Fitting a minibinder to a DUF1493 protein

A protein surface that mixes oily side chains with positive charges poses a chemical problem. A binder has to shield the oily groups from water while leaving each charge either solvated or paired with a suitable partner. The site considered here, on a DUF1493 domain-containing protein from Bacteroidota, is such a surface: phenylalanine, tyrosine, leucine and isoleucine lie among lysines and arginines.

The target sequence, which may be a single domain of the protein, is: MEEIKQIEFSKLRHAYITVKSFIENESADDLGSLKTKIVSDLGLTGDDNYFMLTKFIDKFELEYSDFEYDKHFHSETELYDSSAALYNLLVVSVWLPLKTIELLTLNMVHIPKPAFYQPARQVSDMTFRDLLTWYIEGKYIPEGNVKYAIKLH

The starting design is an 80-residue minibinder: MTLEELIEKVEEIRDEGGDEENQEKAAVIIIEYIIENGIDELLDKVFYSFDPDDEYSSPEEGIESLLDILYELLEEEEEQ

Predicted complex (target, then binder):
Amino acid sequence: MEEIKQIEFSKLRHAYITVKSFIENESADDLGSLKTKIVSDLGLTGDDNYFMLTKFIDKFELEYSDFEYDKHFHSETELYDSSAALYNLLVVSVWLPLKTIELLTLNMVHIPKPAFYQPARQVSDMTFRDLLTWYIEGKYIPEGNVKYAIKLH
Amino acid sequence: MTLEELIEKVEEIRDEGGDEENQEKAAVIIIEYIIENGIDELLDKVFYSFDPDDEYSSPEEGIESLLDILYELLEEEEEQ
């Protein structure tokens, strides 16, 4: 549900620069737009995004009671399991030649199918706009459906 | 609103006076255009035109910087 809120230009500018500087210092990267994603664009995965968000909330004294970390990010433990999926590709690359040998021997040698890693659950990455909204409101806004109208005083 | 219409409005604001109120007025209509057209990578240029740490910048120069952003954008559109 979209909500239109009034914000003074000077407050919006201050918030923009403050949050932008924070994220750039934590990621050591430049933000390209409000659509810049924490994981996909900045590469802050696992503990990197967890610690950044903890610092963000603490530094700016933000409310986080409605924030669900697992909705937006994979934890470090989950990423380690997801990295095992890349290992599974390597296992297949070894297994296929061995399976070919089984076929060439008319199945006299049995090569069992390897165990494959299961896919990680789906998450919804957060953006610069989401953190900016969090800062401006002082609390987490689920799914970022706040729109601002800018006023000059 | 077209980019050319936006440029004309900002030029009118500049001609009204080079003070902080007019610099903010120009910035607001430019930001609204940026968001409406999905080119929000330009927001840095707009917000940093108000940098108080830039000792060589005045509100009049800030408005000219905003216009330079728009002139560059117009030139890019005409090349496409």

All structures and binding effects described here come from computation, and none has been measured in a laboratory.

The starting binder uses two helices. Helix 2 lies against the target's Phe9, on a helix, Ile150, on a strand, and Leu152, in a loop. Helix 3 follows the target's helical residues Phe9, Leu12, Arg13, Tyr16, Ile17 and Lys20, and also reaches its loop residues Ser33 and Leu34. Each mutant is made from the best design so far, called the template, and compared with it. Substitutions always refer to the binder.

1. The mutant p.Leu43Tyr with p.Phe50Gln, both in helix 3, ranks lower than the starting design. Tyr43 meets the target's Tyr16 and Leu34, as leucine does. Gln50 keeps a backbone hydrogen bond to target Arg13 but loses the phenyl ring's packing against Phe9 and Arg13, and binder Lys25 leaves target Leu152. The missing ring is a plausible cause, although the tyrosine may contribute.

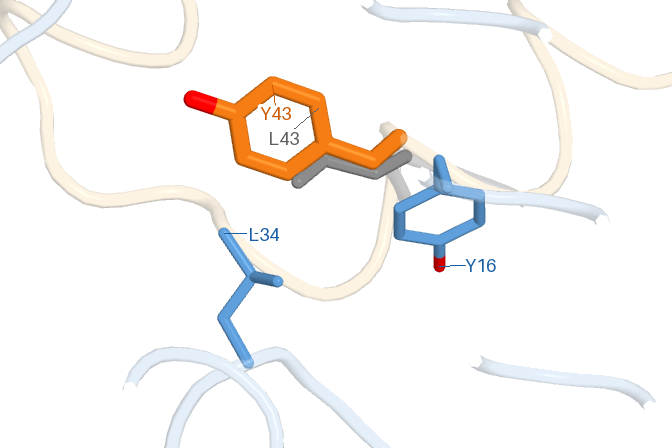
The p.Leu43Tyr substitution, with the old side chain in gray, the new one in orange, and target Tyr16 and Leu34 in blue. In every panel, a dashed line is a polar contact in that particular model; a bond that most other predictions lack is treated as absent in the text.

2. With p.Asp44Met and p.Phe47Val, predicted affinity is far lower. No reliable bound arrangement emerges, so only the old contacts offer clues. In helix 3, Asp44 hydrogen-bonds to target Tyr16 and forms a salt bridge with Lys20, while Phe47 nestles among target Phe9, Leu12, Arg13 and Tyr16. Methionine cannot supply the charge, and valine is probably too small to replace the ring.

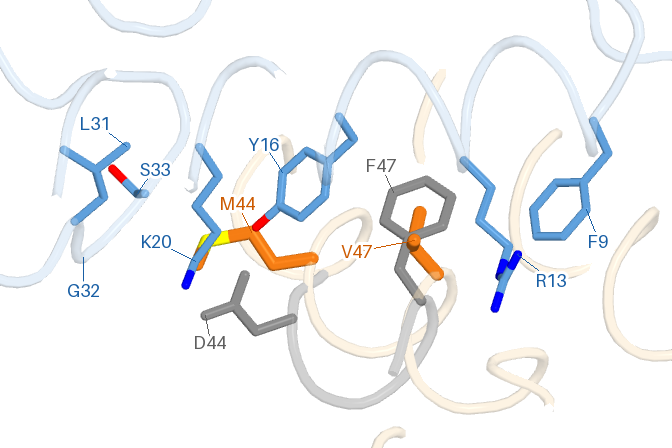
The p.Phe47Val and p.Asp44Met substitutions, with target residues including Phe9, Arg13, Tyr16 and Lys20.

3. Combining p.Ala27Gly and p.Ile31Val in helix 2 is predicted to be helpful, and this mutant becomes the template. Both original residues rest against target Phe9. Afterward, Gly27 only grazes that ring, and Val31 retains just its contact with target Ile150. Reduced contact does not itself explain a gain, though smaller side chains might let the helix settle more comfortably.

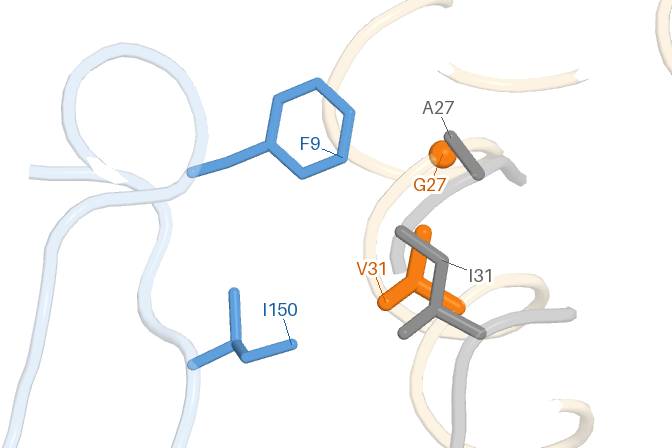
The p.Ile31Val and p.Ala27Gly substitutions beside target Phe9 and Ile150.

4. A mutant carrying p.Gly27Trp and p.Val31Ile ranks far lower. It cannot be placed on the target with confidence. Isoleucine at 31 is already accommodated in the starting design, so suspicion falls on the tryptophan, whose large indole may find no room where glycine sits close to target Phe9.

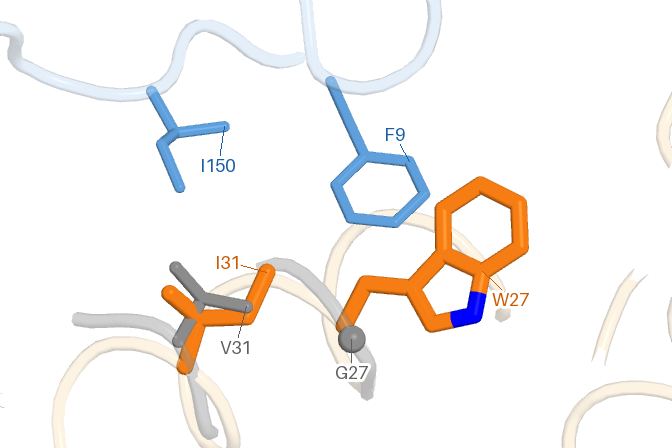
The p.Val31Ile and p.Gly27Trp substitutions beside target Phe9 and Ile150.

5. Together, p.Glu32Gln, p.Asp44Ser and p.Ser57Pro are predicted to be harmless but bring no gain, so the template stays. Binder residue 32, in helix 2, skims target Ile150 in either form, and loop residue 57 has no lasting contact. Ser44 gives up the salt bridge to target Lys20, yet still touches Lys20 and Tyr16 and makes a backbone hydrogen bond to the latter. This suggests that the charge at 44 is dispensable.

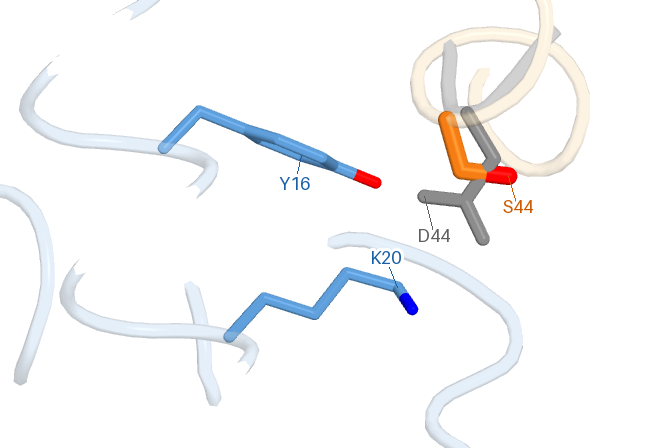
The p.Asp44Ser substitution with target Tyr16 and Lys20.

6. The combination of p.Val28Leu, p.Asp44Trp and p.Phe50Ile is predicted to be very harmful. The modelled complex is too uncertain to read. In the template, Val28 of helix 2 fits against target Phe9 and Ile150, Asp44 engages Tyr16 and Lys20, and Phe50 covers Phe9 and Arg13. Extra bulk at 28 or 44 could crowd the interface, and isoleucine at 50 lacks a flat ring, but these effects cannot be separated.

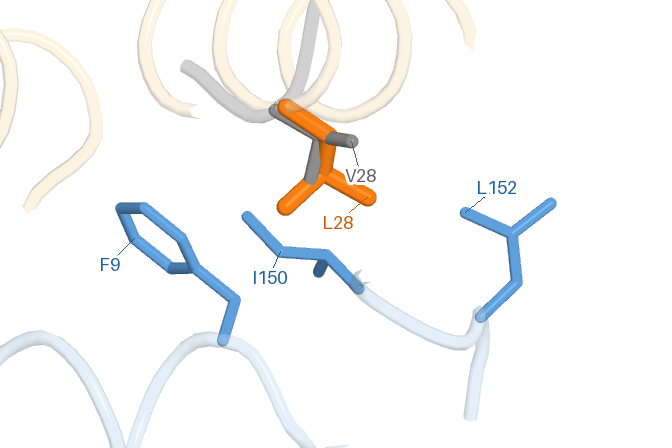
The p.Val28Leu substitution with target Phe9, Ile150 and Leu152.

7. With p.Glu24Leu, p.Glu32Gln and p.Glu41Tyr, predicted affinity is higher, and all three enter the template. In helix 2, Leu24 keeps glutamate's contact with target Phe9 and adds Leu152, putting a hydrocarbon chain between two nonpolar neighbors. Gln32 now hydrogen-bonds to the backbone of target Ile150, whereas Tyr41 in helix 3 remains at the fringe of target Gly32 and Ser33. Binder Glu21 also gains a hydrogen bond to target His153, and binder Val31 reaches Phe9. The better chemical match at 24 is an attractive explanation, though the new hydrogen bonds may share the credit.

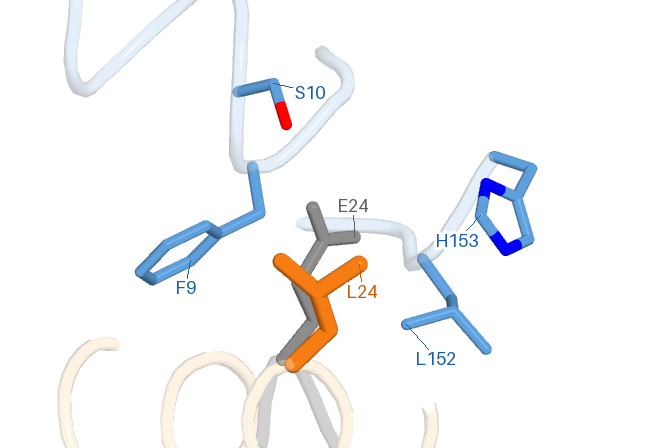
The p.Glu24Leu substitution with target Phe9, Ser10, Leu152 and His153.

8. Pairing p.Val31Ile with p.Asp44Thr leaves predicted affinity about the same, and neither is kept. Isoleucine touches target Phe9 and Ile150 just as valine does. Thr44 loses the salt bridge but stays against target Lys20 and hydrogen-bonds to Tyr16. As with serine, a small polar side chain appears sufficient here.

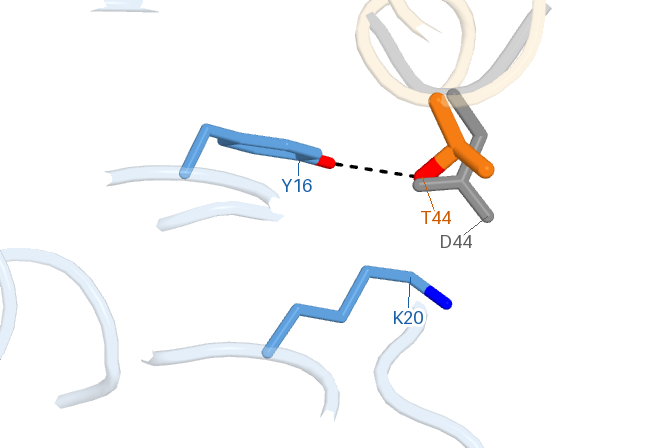
The p.Asp44Thr substitution with target Tyr16 and Lys20.

9. The mutant with p.Leu24Gln and p.Asp40Gln ranks far lower. Gln24 loses leucine's packing against target Phe9 and Leu152, merely brushing Leu152 and His153, and the hydrogen bond from binder Glu21 to target His153 disappears. In helix 3, Gln40 still contacts target Leu34. The visible losses point toward a need for nonpolar character at 24, although removing the negative charge at 40 may also matter.

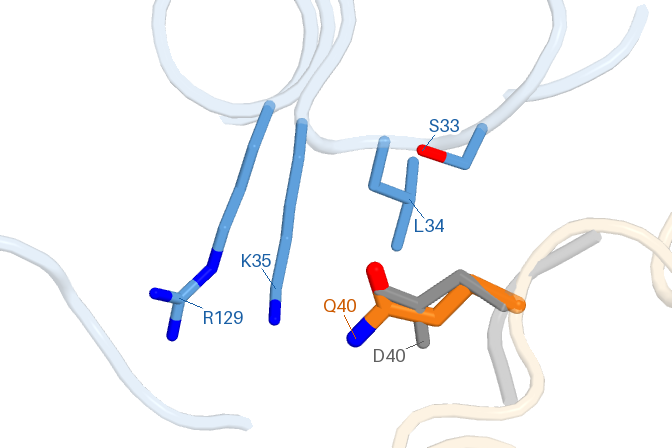
The p.Asp40Gln substitution with target Ser33, Leu34, Lys35 and Arg129.

10. Introducing p.Val31Met, p.Asp44Arg and p.Phe47Glu makes predicted affinity much lower. There is no trustworthy binding geometry, and each change has a possible fault. Glutamate puts a charge where phenylalanine meets target Phe9, Leu12 and Tyr16. Arginine brings a like charge toward target Lys20, and methionine lengthens the side chain facing target Phe9 and Ile150.

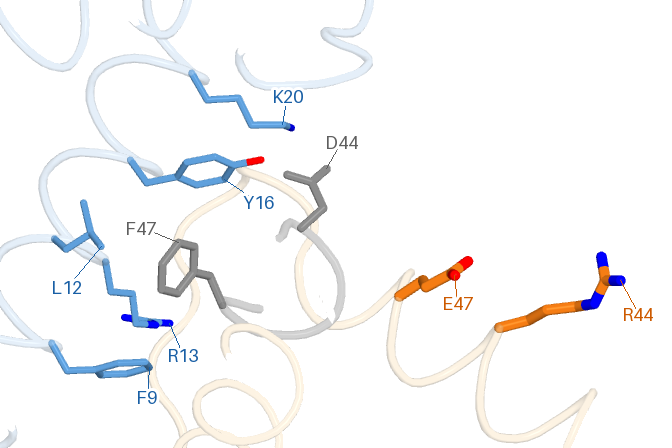
The p.Phe47Glu and p.Asp44Arg substitutions, overlaid on the template's pose, with target Phe9, Leu12, Arg13, Tyr16 and Lys20.

11. A mutant bearing p.Val31Ile and p.Pro52Tyr ranks about level with the template, which is retained. Ile31 again preserves the contacts with target Phe9 and Ile150. In a binder loop, Pro52 has only a glancing contact with target Arg13, and tyrosine finds no stable partner. Valine and isoleucine thus look interchangeable at 31, which strengthens the case against tryptophan in mutant 4.

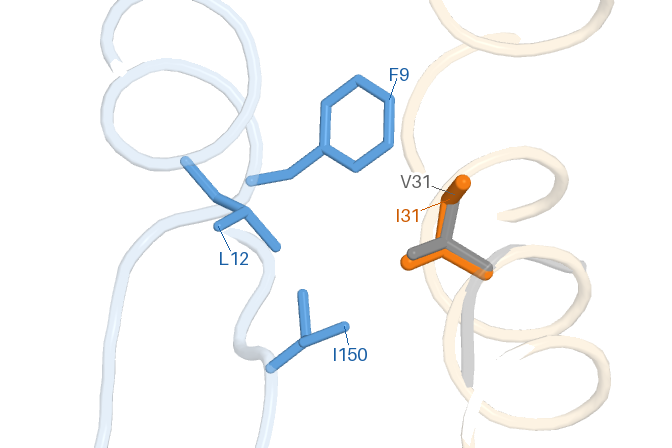
The p.Val31Ile substitution with target Phe9, Leu12 and Ile150.

12. The helix 3 substitutions p.Leu43Ile, p.Phe47Leu and p.Phe50Trp are together predicted to be strongly harmful. Ile43 and Leu47 keep the partners of the residues they replace. Trp50 retains target Phe9 and the backbone hydrogen bond to Arg13, but no longer lies against that arginine. Target Lys20 trades packing with binder Asp44 for packing with binder Tyr48. These modest shifts do not fully explain so large a drop; the exact shape of the side chains may matter as much as their hydrophobicity.

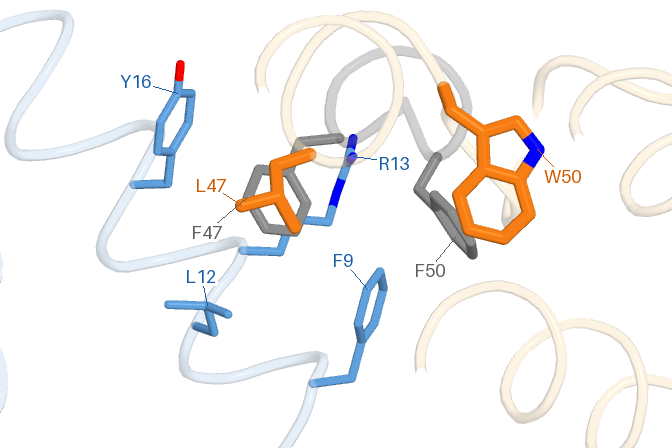
The p.Phe47Leu and p.Phe50Trp substitutions with target Phe9, Leu12, Arg13 and Tyr16.

13. With p.Asp40Glu, p.Leu43Lys and p.Lys45Glu, all in helix 3, the design ranks far lower. Its position on the target is unresolved. Lysine at 43 is the likeliest problem, since it introduces a charge where leucine sits against target Tyr16 and Leu34. The longer acid at 40, also beside Leu34, could contribute, while binder residue 45 has no regular target contact to lose.

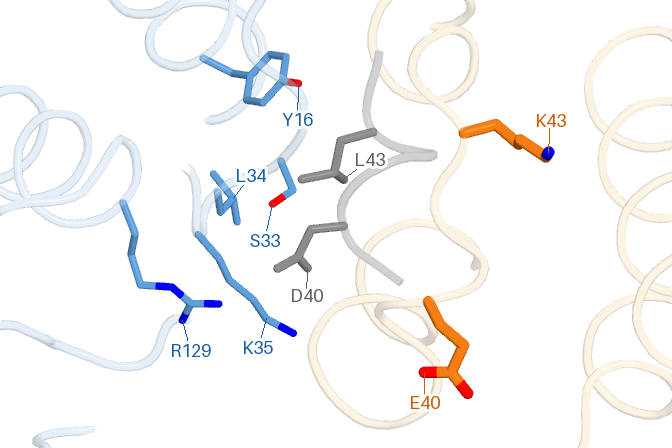
The p.Asp40Glu and p.Leu43Lys substitutions, overlaid on the template's pose, with target Tyr16, Ser33, Leu34, Lys35 and Arg129.

14. The mutant p.Met1Pro with p.Glu36Asp ranks higher and becomes the template. Binder residue 1 makes no persistent contact before or after. Glu36, in helix 2, has none either, but the shorter aspartate forms a salt bridge with target Lys147. Target Lys35 also gains a backbone hydrogen bond with binder Gly38 and a salt bridge with binder Asp40. Better placement of charges probably explains the gain, although the aspartate is not tested apart from the proline.

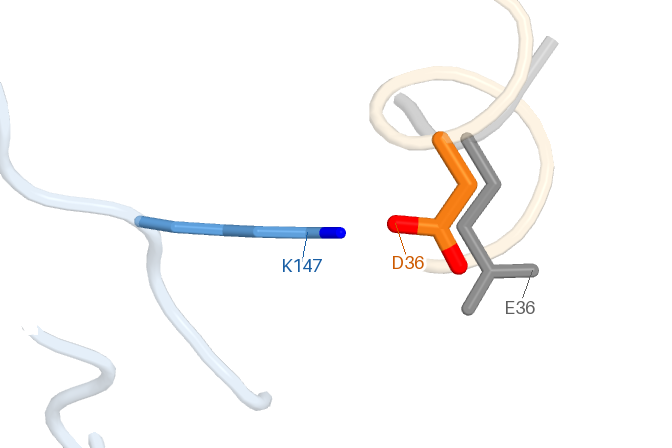
The p.Glu36Asp substitution with target Lys147.

15. Making p.Arg14Lys in helix 1 and p.Ile30Thr in helix 2 is predicted to be harmless, with no advantage to carry forward. Neither position consistently touches the target in either form, which fits the unchanged result. Binder Asp44 picks up some packing against target Tyr16 without evident benefit.

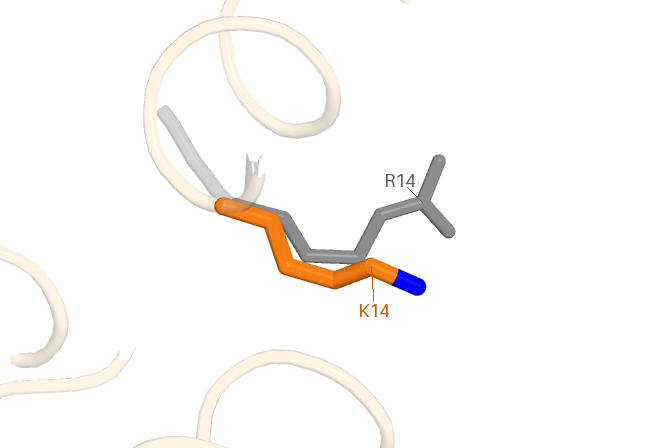
The p.Arg14Lys substitution, with no target residue near enough to be drawn.

16. For p.Leu43Ala with p.Pro52Asp, predicted affinity is lower. Alanine still touches target Tyr16 but falls short of Leu34, and binder Asp40 loses its salt bridges to target Lys35 and Arg129. Asp52 gives up only proline's faint contact with target Arg13. A reasonable inference is that leucine spans the target's helix and loop and helps hold the neighboring charges in place.

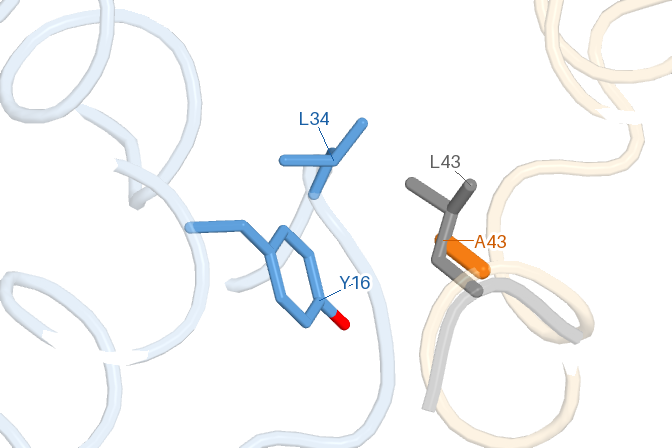
The p.Leu43Ala substitution with target Tyr16 and Leu34.

17. The mutant combining p.Gly27Ile, p.Asp40His and p.Leu43His ranks much lower. No dependable complex is predicted. Isoleucine at 27 may crowd target Phe9, as suspected for tryptophan. Histidine at 40 removes the acid that pairs with target Lys35 and Arg129, and histidine at 43 offers a polar ring to target Tyr16 and Leu34. Any of these could be responsible.

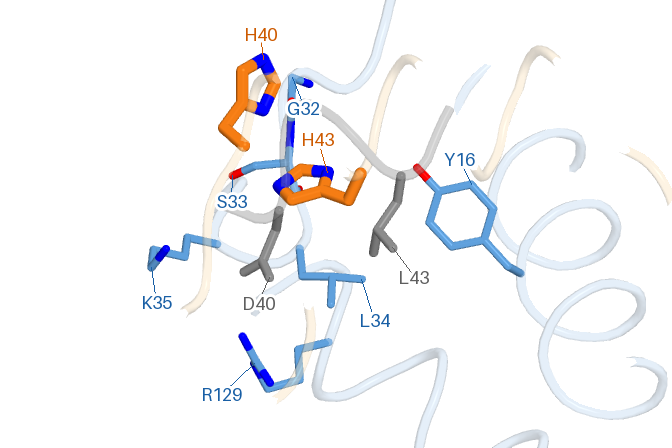
The p.Asp40His and p.Leu43His substitutions, overlaid on the template's pose, with target residues including Tyr16, Leu34, Lys35 and Arg129.

The best design overall is mutant 14, which ranks far higher than the start and has a confidently predicted interface. It carries p.Met1Pro, p.Glu24Leu, p.Ala27Gly, p.Ile31Val, p.Glu32Gln, p.Glu36Asp and p.Glu41Tyr.

Its sequence is: PTLEELIEKVEEIRDEGGDEENQLKAGVIIVQYIIDNGIDYLLDKVFYSFDPDDEYSSPEEGIESLLDILYELLEEEEEQ

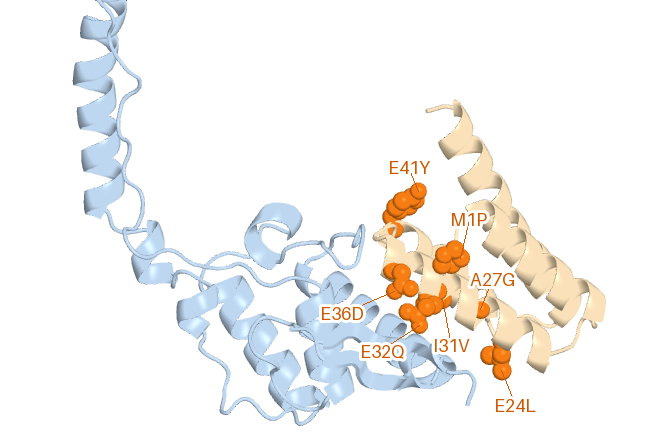
The whole final complex, with the target in pale blue, the binder in pale orange, and side chains that differ from the start as orange spheres.

Because every mutant changes several residues, the preferences of individual positions remain inferences. On helix 2, the predictions favor a nonpolar face toward the target's Phe9, Ile150 and Leu152: leucine at 24, valine at 28, valine or isoleucine at 31, and a very small residue at 27. On helix 3, they favor Leu43 between target Tyr16 and Leu34, with Phe47 and Phe50 covering the region around target Phe9 and Arg13.

Around this core, the predictions favor well-placed polar groups. Binder Asp36 pairs with target Lys147, and binder Asp40 with target Lys35 and Arg129. Binder Gln32 hydrogen-bonds to the target's backbone at Tyr148 and Ile150, and binder Glu21 to target His153. Position 44 accepts aspartate, serine or threonine. The changes to avoid, on these predictions, are bulk at 27 or 44, a polar residue at 24, a charged, polar or shortened side chain at 43, loss of the acid at 40, and replacement of either phenylalanine at 47 or 50, even by another hydrophobic residue.